The target is a 4-oxalocrotonate tautomerase-like domain-containing protein from Alphaproteobacteria.

Its sequence: MPLISINYASQRRSPSLKKDIAETVTALTARILGKDPKVTAVIVAEADPANWFAGGASLAEQGLASYWIDVHVTEGTNTKDEKAAYLTAVFAAMTELIGPLHHETYLHVDEVKADAYGFGGLSQERRYIAARLDVPLQRGAA

Our starting binder, a nanobody: QVQLQESGGGLVQPGGSLRLSCAASGTSSGLLVAGWYRQAPGKERELVASILTESTIRYAESVEGRFTISRDNVKNTLYLQMNSLKPEDTAMYYCRDLIYGSWGQGTQVTVSS

This is the structural model for those sequences.
């Protein structure tokens, strides 16, 4: 269901940091956006703070952290209040995980039409219709 | 629009224990990213403990090993178990919802013989 891409730059180093980020964002996605963690995919990538520029200077020079997160969800499955709460909660959680954030820190909730988005080789439209009709999903979804 | 109410403060002898509770109401998101803070007289408010997930918890160095933060998501309640209390733990303790930045009104903890 959700596909989440997390790019972050941090002055902090910890062997568990990427795992902590993935677990925390997965939990917030479940609790605020109502998405099943068993079908949530998360990719976490670290960027060098010396190569991340915000407000005309690198994060390394400013002693700050930042992120850019893309969350893909099916259109019409979340309210504006849920999305607003999600943006704020992720900002708070990431501040705790990677330290003070530059104001130019971005999260996108990208809403995708159900017929143009899928996982396991099946569109979200197909999965929605199958559930509504109580019919099996077609195997080998090619 | 989370409303927070702390309880469980009081007077305790050094080495004693207290359990603080913070009940959240107002929204279904509750205390998803939350923490306990304290403020001693003449000091700035400081983080005591925060919780993001059951495995992602932070403690101030001064309380690590003595205090335990936990959360009951069904009751929408945040807890702080405080063991081996010291006079320097004396402060007003505040619950905070880190998502909306809401504070409770605080509960006084006094550690004195």
């Amino acid at each position: 269901m959700p596909l989440i891409s997390i790019n972050y730059a941090s002055q902090r180093r910890s062997p568990s940091l990427k795992k902590d980020i993935a677990e925390t964002v997965t939990a917030l996605t479940a609790r605020i956006l109502g998405k099943d963690p068993k079908v949530t995919a998360v990719i976490v990538a670290e960027a060098d703070p010396a190569n991340w520029f915000a407000g005309g200077a690198s994060l390394a020079e400013q002693g700050l952290a930042s992120y850019w997160i893309d969350v893909h969800v099916t259109e019409g499955t979340n309210t504006k209040d849920e999305k607003a709460a999600y943006l704020t909660a992720v900002f708070a959680a990431m501040t705790e995980l990677i330290g003070p954030l530059h104001h130019e820190t971005y999260l996108h909730v990208d809403e995708v039409k159900a017929d143009a988005y899928g996982f396991g080789g099946l569109s979200q439209e197909r999965r929605y219709i199958a559930a509504r009709l109580d019919v099996p999903l077609q195997r080998g979804a090619a | 629009q989370v409303q927070l109410q702390e309880s469980g403060g009081g007077l305790v002898q050094p080495g004693g224990s207290l359990r603080l509770s913070c009940a959240a109401s107002g929204t279904s998101s509750g205390l998803l990213v939350a923490g306990w803070y304290r403020q001693a007289p003449g000091k700035e408010r400081e983080l005591v403990a925060s919780i993001l997930t059951e495995s992602t918890i932070r403690y101030a160095e001064s309380v690590e090993g003595r205090f335990t933060i936990s959360r009951d998501n069904v009751k929408n309640t945040l807890y702080l178990q405080m063991n081996s209390l010291k006079p320097e733990d004396t402060a007003m303790y505040y619950c905070r919802d880190l998502i909306y930045g809401s504070w409770g009104q605080g509960t006084q903890v006094t550690v004195s013989s």

Every structure and binding outcome here is a computed prediction, and nothing has been measured in an experiment.

We begin with Leu32Tyr+Arg58Lys, numbering straight along the nanobody chain, and this mutant ranks far worse than the start. Leu32 in CDR1 normally rests against target Leu28, Arg31 and Ile32. Arg58 in CDR2, though close to the like-charged target Arg12, holds target Glu96 by a salt bridge and a hydrogen bond to its backbone. Lysine keeps the charge but offers fewer hydrogen bonds, and tyrosine adds bulk. Either could matter, but the mutant has no reliable placement for us to inspect.

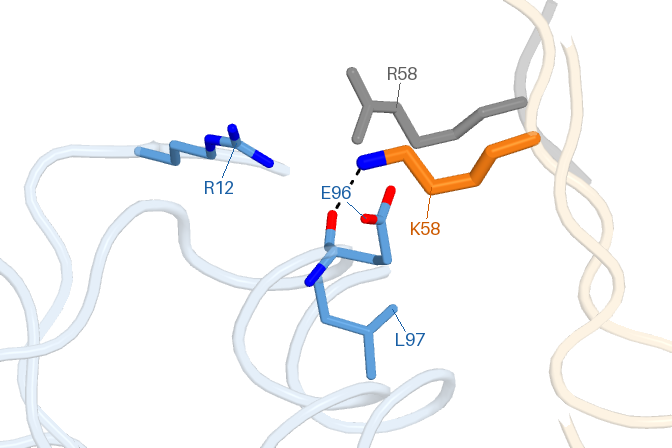
Arg58Lys, with the old side chain in gray, the new one in orange, and target Arg12, Glu96 and Leu97 in blue. The close-ups each come from a single predicted structure, whose polar contacts are dashed; the description keeps to bonds found in a majority of the models.

Thr53Ser, in CDR2, ranks higher and becomes the running best. Threonine sits against target Thr24, whereas serine, one methyl group smaller, only grazes target Glu23, Thr24 and Ala27. Around it, binder Thr56 gains a hydrogen bond to target Thr24 and binder Ile99 reaches target Ala92. There are costs too: binder Leu52 loses target Thr24 and Ala93, and framework Arg71 approaches the positive target Arg31. Perhaps the smaller residue lets the interface settle more comfortably overall.

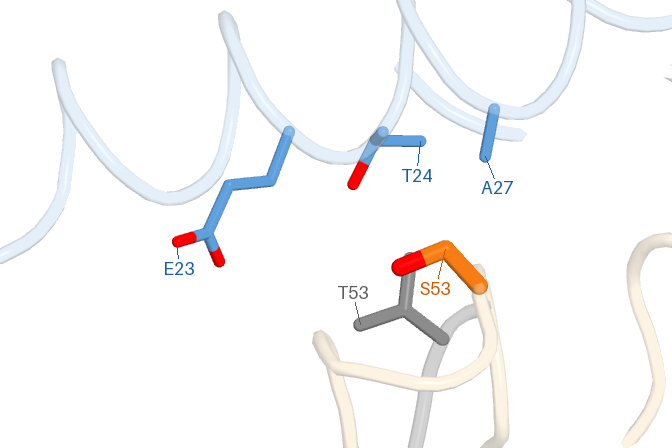
Thr53Ser beside target Glu23, Thr24 and Ala27.

Thr56Tyr, in the same loop, is expected to hurt. The ring keeps the contact with target Asp20 and reaches target Leu97, but the hydrogen bond to target Thr24 goes, and binder Ile99 loses target Ala92. A large residue here may shift the binder, so we keep threonine.

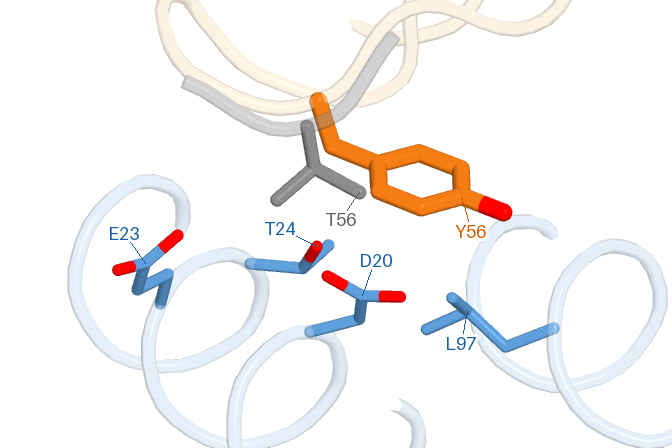
Thr56Tyr with target Asp20, Glu23, Thr24 and Leu97.

Leu32Ile+Ser55Asn ranks lower than the running best. The new isoleucine still meets target Arg31 and Ile32, but in CDR2, Asn55 merely brushes target Glu23, to which serine makes a hydrogen bond. Binder Glu54 gains a salt bridge to target Arg31, while framework Asn73 stops packing there. The lost hydrogen bond is a plausible cause, though we cannot separate the swaps.

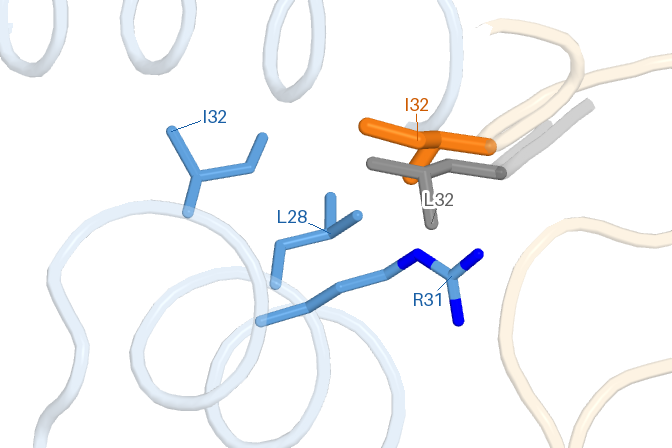
Binder swap Leu32Ile near target Leu28, Arg31 and Ile32.

With Thr56Tyr+Ile99Leu, the design ranks far lower. Before the swaps, Thr56 touches target Asp20 and Thr24, and Ile99 in CDR3 lies along a target helix at Thr88, Ala89 and Ala92. Afterward, no convincing complex emerges. Tyrosine alone does less harm, which suggests that the leucine adds damage.

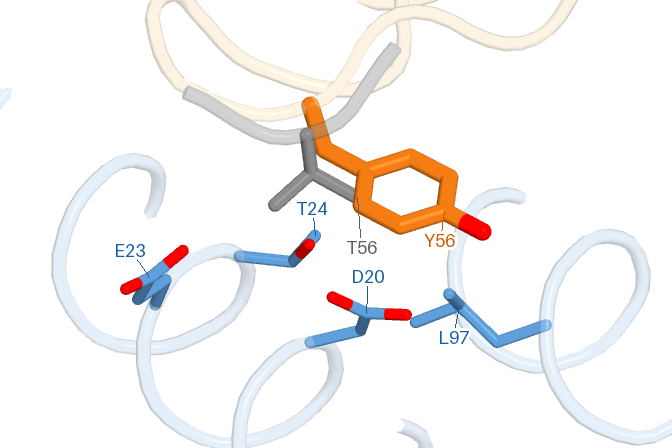
Thr56Tyr among target Asp20, Glu23, Thr24 and Leu97.

Leu32Glu+Ser55Lys ranks worse. Glu32 forms a salt bridge with target Arg31 but gives up leucine's hydrophobic contact with target Ile32. Lys55 leans on target Glu23 without serine's hydrogen bond, and no salt bridge replaces it. Other contacts shift, including a new hydrogen bond from binder Tyr37 to target Glu96. Matching opposite charges apparently does not repay what is lost.

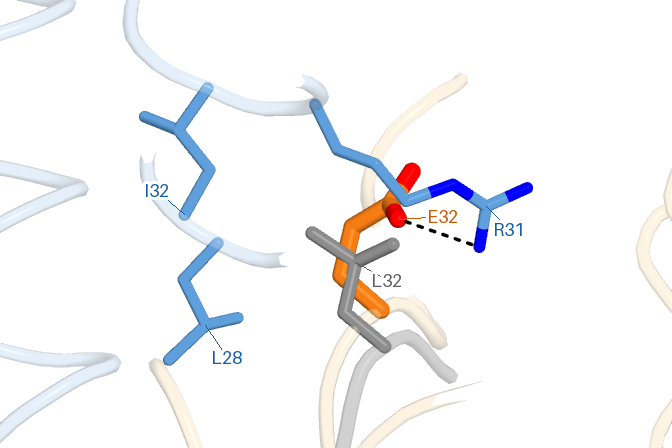
Leu32Glu facing target Leu28, Arg31 and Ile32.

Leu52Thr+Tyr100Glu is expected to hurt badly. Leu52 in CDR2 normally nestles against target Glu96 and Leu97, while Tyr100 in CDR3 only skims target Thr88. The mutant cannot be placed with any certainty. We might suspect the short, polar threonine of leaving a gap, but the new negative charge could contribute as well.

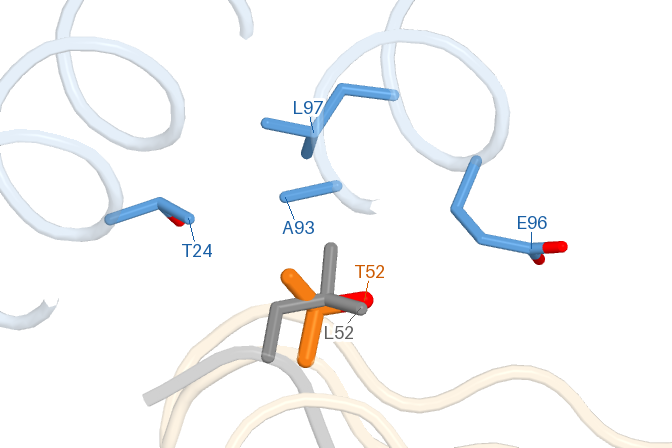
Leu52Thr with target Thr24, Ala93, Glu96 and Leu97.

Next is Ser55Asp+Tyr100Ser, which ranks lower. Asp55 hardly reaches target Glu23, and Ser100 loses tyrosine's faint contact with target Thr88. A charged aspartate cannot donate serine's hydrogen bond and would tend to repel a glutamate, which may explain the drop. A new salt bridge from binder Glu54 to target Arg31 does not rescue the mutant.

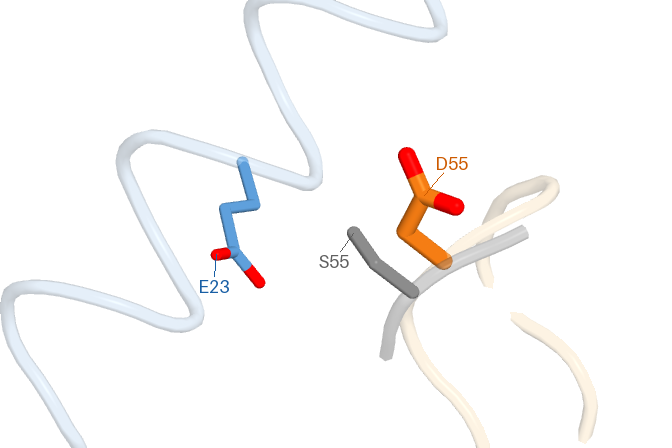
Ser55Asp next to target Glu23.

Leu32His+Thr56Asn ranks far worse, so the running best still carries only Thr53Ser. Histidine puts a polar ring where leucine meets target Arg31 and Ile32. Asparagine changes the shape of the residue that touches target Asp20 and hydrogen-bonds to target Thr24. Without a dependable model of the complex, we cannot say which matters more.

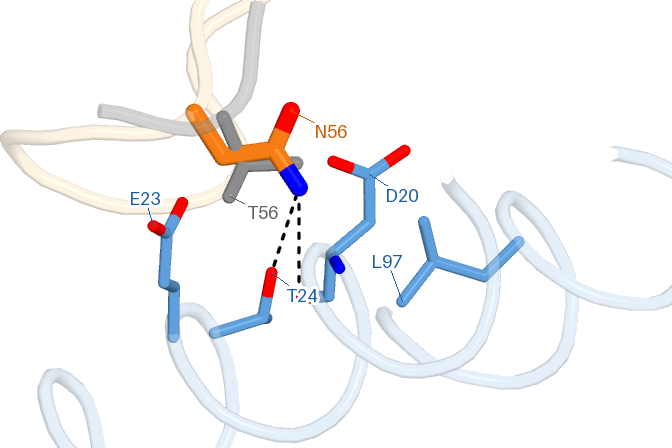
Thr56Asn alongside target Asp20, Glu23, Thr24 and Leu97.

Gly30Arg+Thr56Val ranks far higher, and both swaps join the running best. Gly30 in CDR1 has no lasting contact, but arginine reaches out and hydrogen-bonds to the backbone of target Arg31, despite their like charges. Val56 has nearly threonine's shape and stays against target Asp20, although it gives up the hydrogen bond to target Thr24. That bond is evidently dispensable in this setting. The gain could come from the new backbone contact, from valine's fit, or from both.

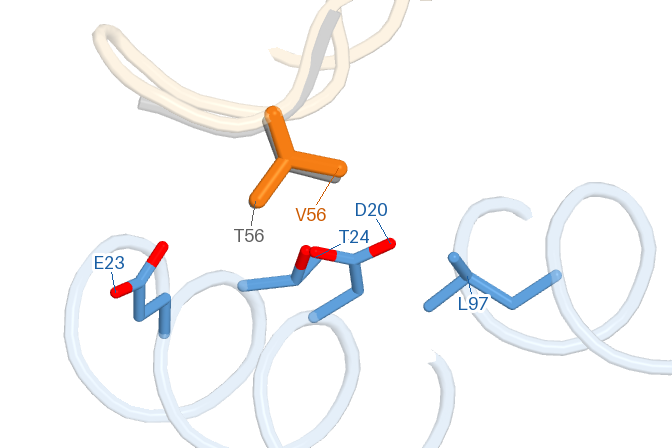
Thr56Val near target Asp20, Glu23, Thr24 and Leu97.

Val56Leu+Leu98Phe ranks far lower than this new running best. Val56 normally touches target Asp20, and Leu98 in CDR3 lies against target Glu96. Both replacements are larger, and the binding arrangement becomes uncertain. Crowding is a reasonable guess, and would agree with what tyrosine does at position 56.

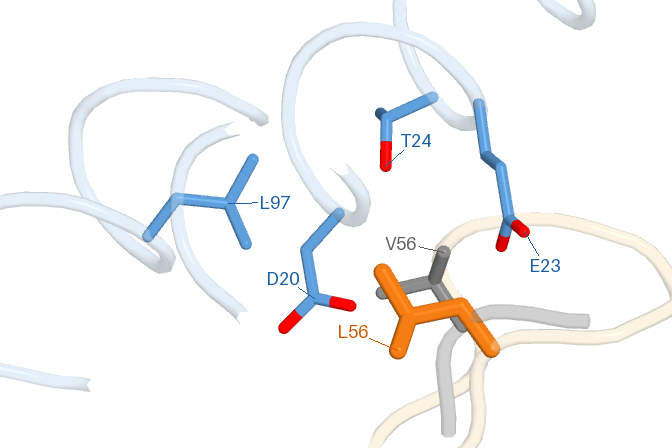
Val56Leu with target Asp20, Glu23, Thr24 and Leu97.

Leu32Lys+Arg58Asp is expected to hurt a great deal. We get no trustworthy complex, so we reason from the old contacts. Lysine brings a positive charge to where leucine packs against target Arg31 and Ile32. Aspartate removes the arginine that makes a salt bridge and a backbone hydrogen bond with target Glu96, and sets acid near acid. Both sites could become repulsive.

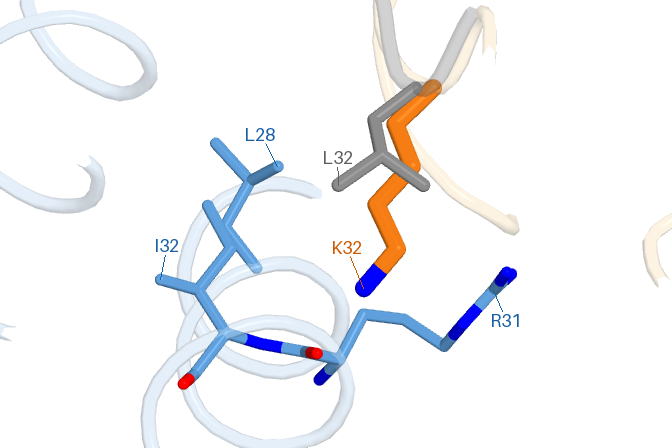
Leu32Lys, laid onto the earlier design's pose, with target Leu28, Arg31 and Ile32.

Ile99Leu on its own ranks far worse. Isoleucine fits against target Thr88, Ala89 and Ala92, but with leucine the nanobody finds no well-defined position. Here we can assign the loss to one swap. The two residues share their size and hydrophobic character, so the likely issue is where the side chain branches.

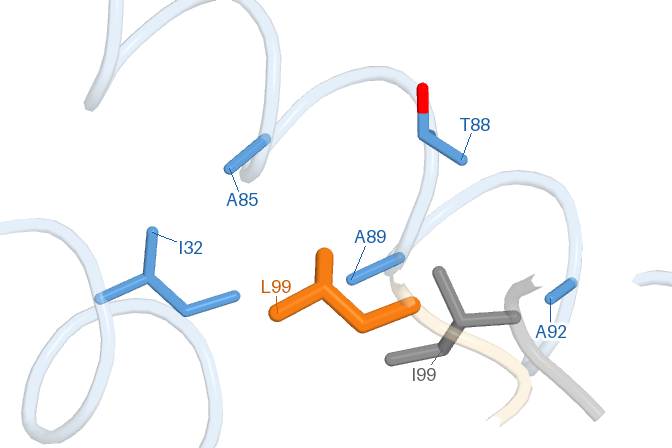
Ile99Leu among target Ile32, Ala85, Thr88, Ala89 and Ala92.

Ser28Asp+Ile57Lys is expected to help, and we carry both swaps forward. Neither binder position, 28 in CDR1 or 57 in CDR2, holds a steady contact with the target before or after. Elsewhere, binder Val33 gains packing against target Ala92, and binder Ser50 gains a hydrogen bond to target Glu96. The effect may be indirect, since the swapped residues' own contacts do not explain it.

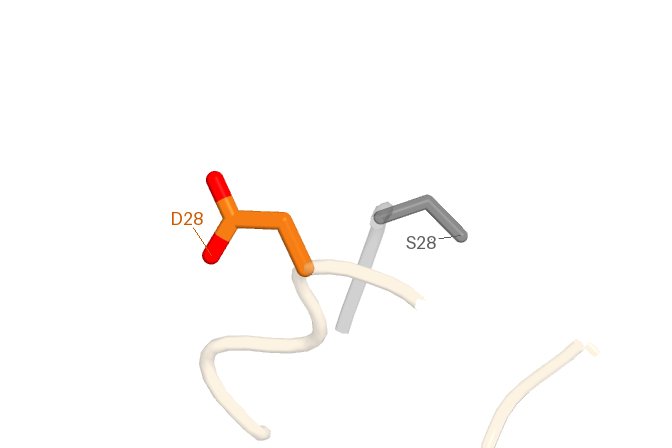
Ser28Asp, with no target residue close enough to be drawn.

For Leu32Tyr+Ser50Pro, the result is a design that ranks far lower. Tyr32 keeps leucine's contacts with target Arg31 and Ile32, but Pro50 in CDR2 loses serine's hydrogen bond to target Glu96. Binder Arg58 also stops packing against that glutamate, and binder Arg30 changes how it bonds to target Arg31. Proline may distort the local backbone, though we cannot clear the tyrosine of blame.

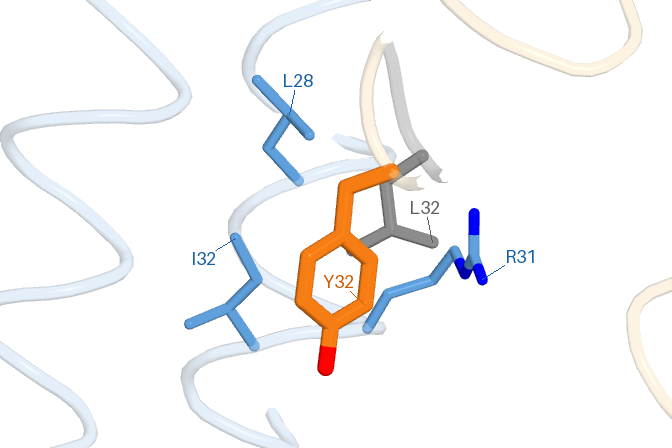
Leu32Tyr beside target Leu28, Arg31 and Ile32.

Leu52Phe+Ser55Thr ranks about the same, and the running best stands. Phe52 keeps leucine's contacts with target Thr24, Glu96 and Leu97 and adds target Ala93, while Thr55 preserves the hydrogen bond to target Glu23. Binder Arg58 gains a salt bridge to target Asp20, and binder Leu32 reaches target Leu28. However, binder Val33 loses target Leu28 and Ala92, and binder Ser50 loses its bond to target Glu96. The gains and losses seem to cancel.

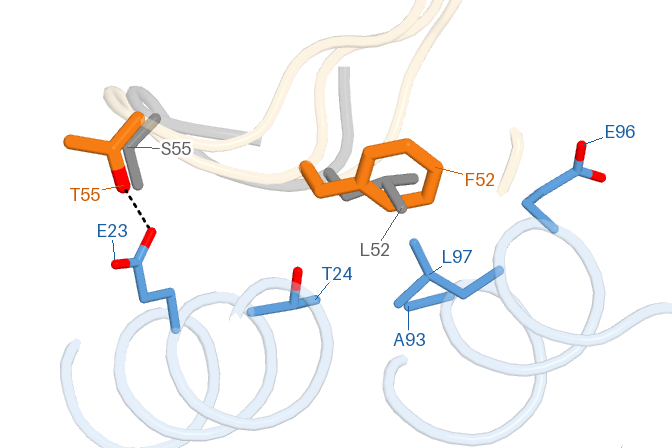
Leu52Phe+Ser55Thr with target Glu23, Thr24, Ala93, Glu96 and Leu97.

The best design overall therefore carries Ser28Asp+Gly30Arg+Thr53Ser+Thr56Val+Ile57Lys. It ranks far better than the start, and its interface is predicted with confidence.

Its sequence: QVQLQESGGGLVQPGGSLRLSCAASGTDSRLLVAGWYRQAPGKERELVASILSESVKRYAESVEGRFTISRDNVKNTLYLQMNSLKPEDTAMYYCRDLIYGSWGQGTQVTVSS

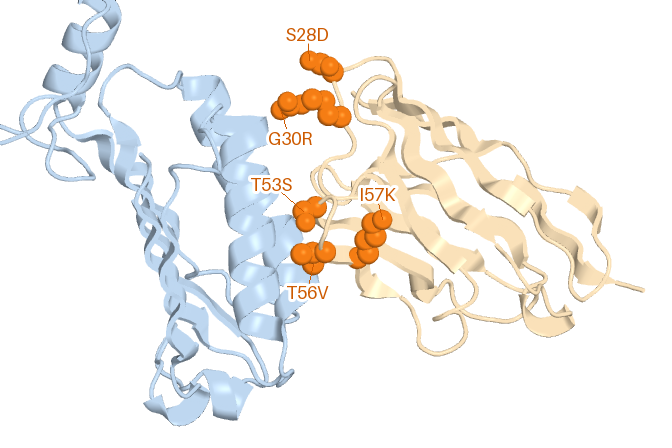
The whole final complex, with the target in pale blue, the binder in pale orange, and side chains that differ from the start as orange spheres.

So what does this target want from a binder? The predictions favor well-fitted hydrophobic side chains across its helical surface. Binder Leu32 covers target Arg31 and Ile32, and binder Val33 meets target Leu28, Ala92 and Ala93. Binder Leu52 and Leu98 both rest on target Glu96, and position 52 appears to suit a large hydrophobic residue, either leucine or phenylalanine. The clearest preference is for isoleucine over leucine at binder position 99, against target Thr88 and Ala89.

Around that packing, the predictions favor hydrogen-bond donors on the binder: serine or threonine at 55 for target Glu23, Ser50 and Arg58 for target Glu96, and Arg30 for the backbone of target Arg31. They also favor a small serine at 53 and a compact, beta-branched residue at 56. Arg30 and Val56 are supported only as a pair, as are Asp28 and Lys57 outside the contact surface.

The predictions argue against extra bulk at binder position 56. They also discourage replacing Leu32 or Arg58, or removing the hydroxyl at 50 or 55, although that evidence comes from paired swaps. And they give us no reason to trade existing packing and hydrogen bonds for a charge that merely looks complementary.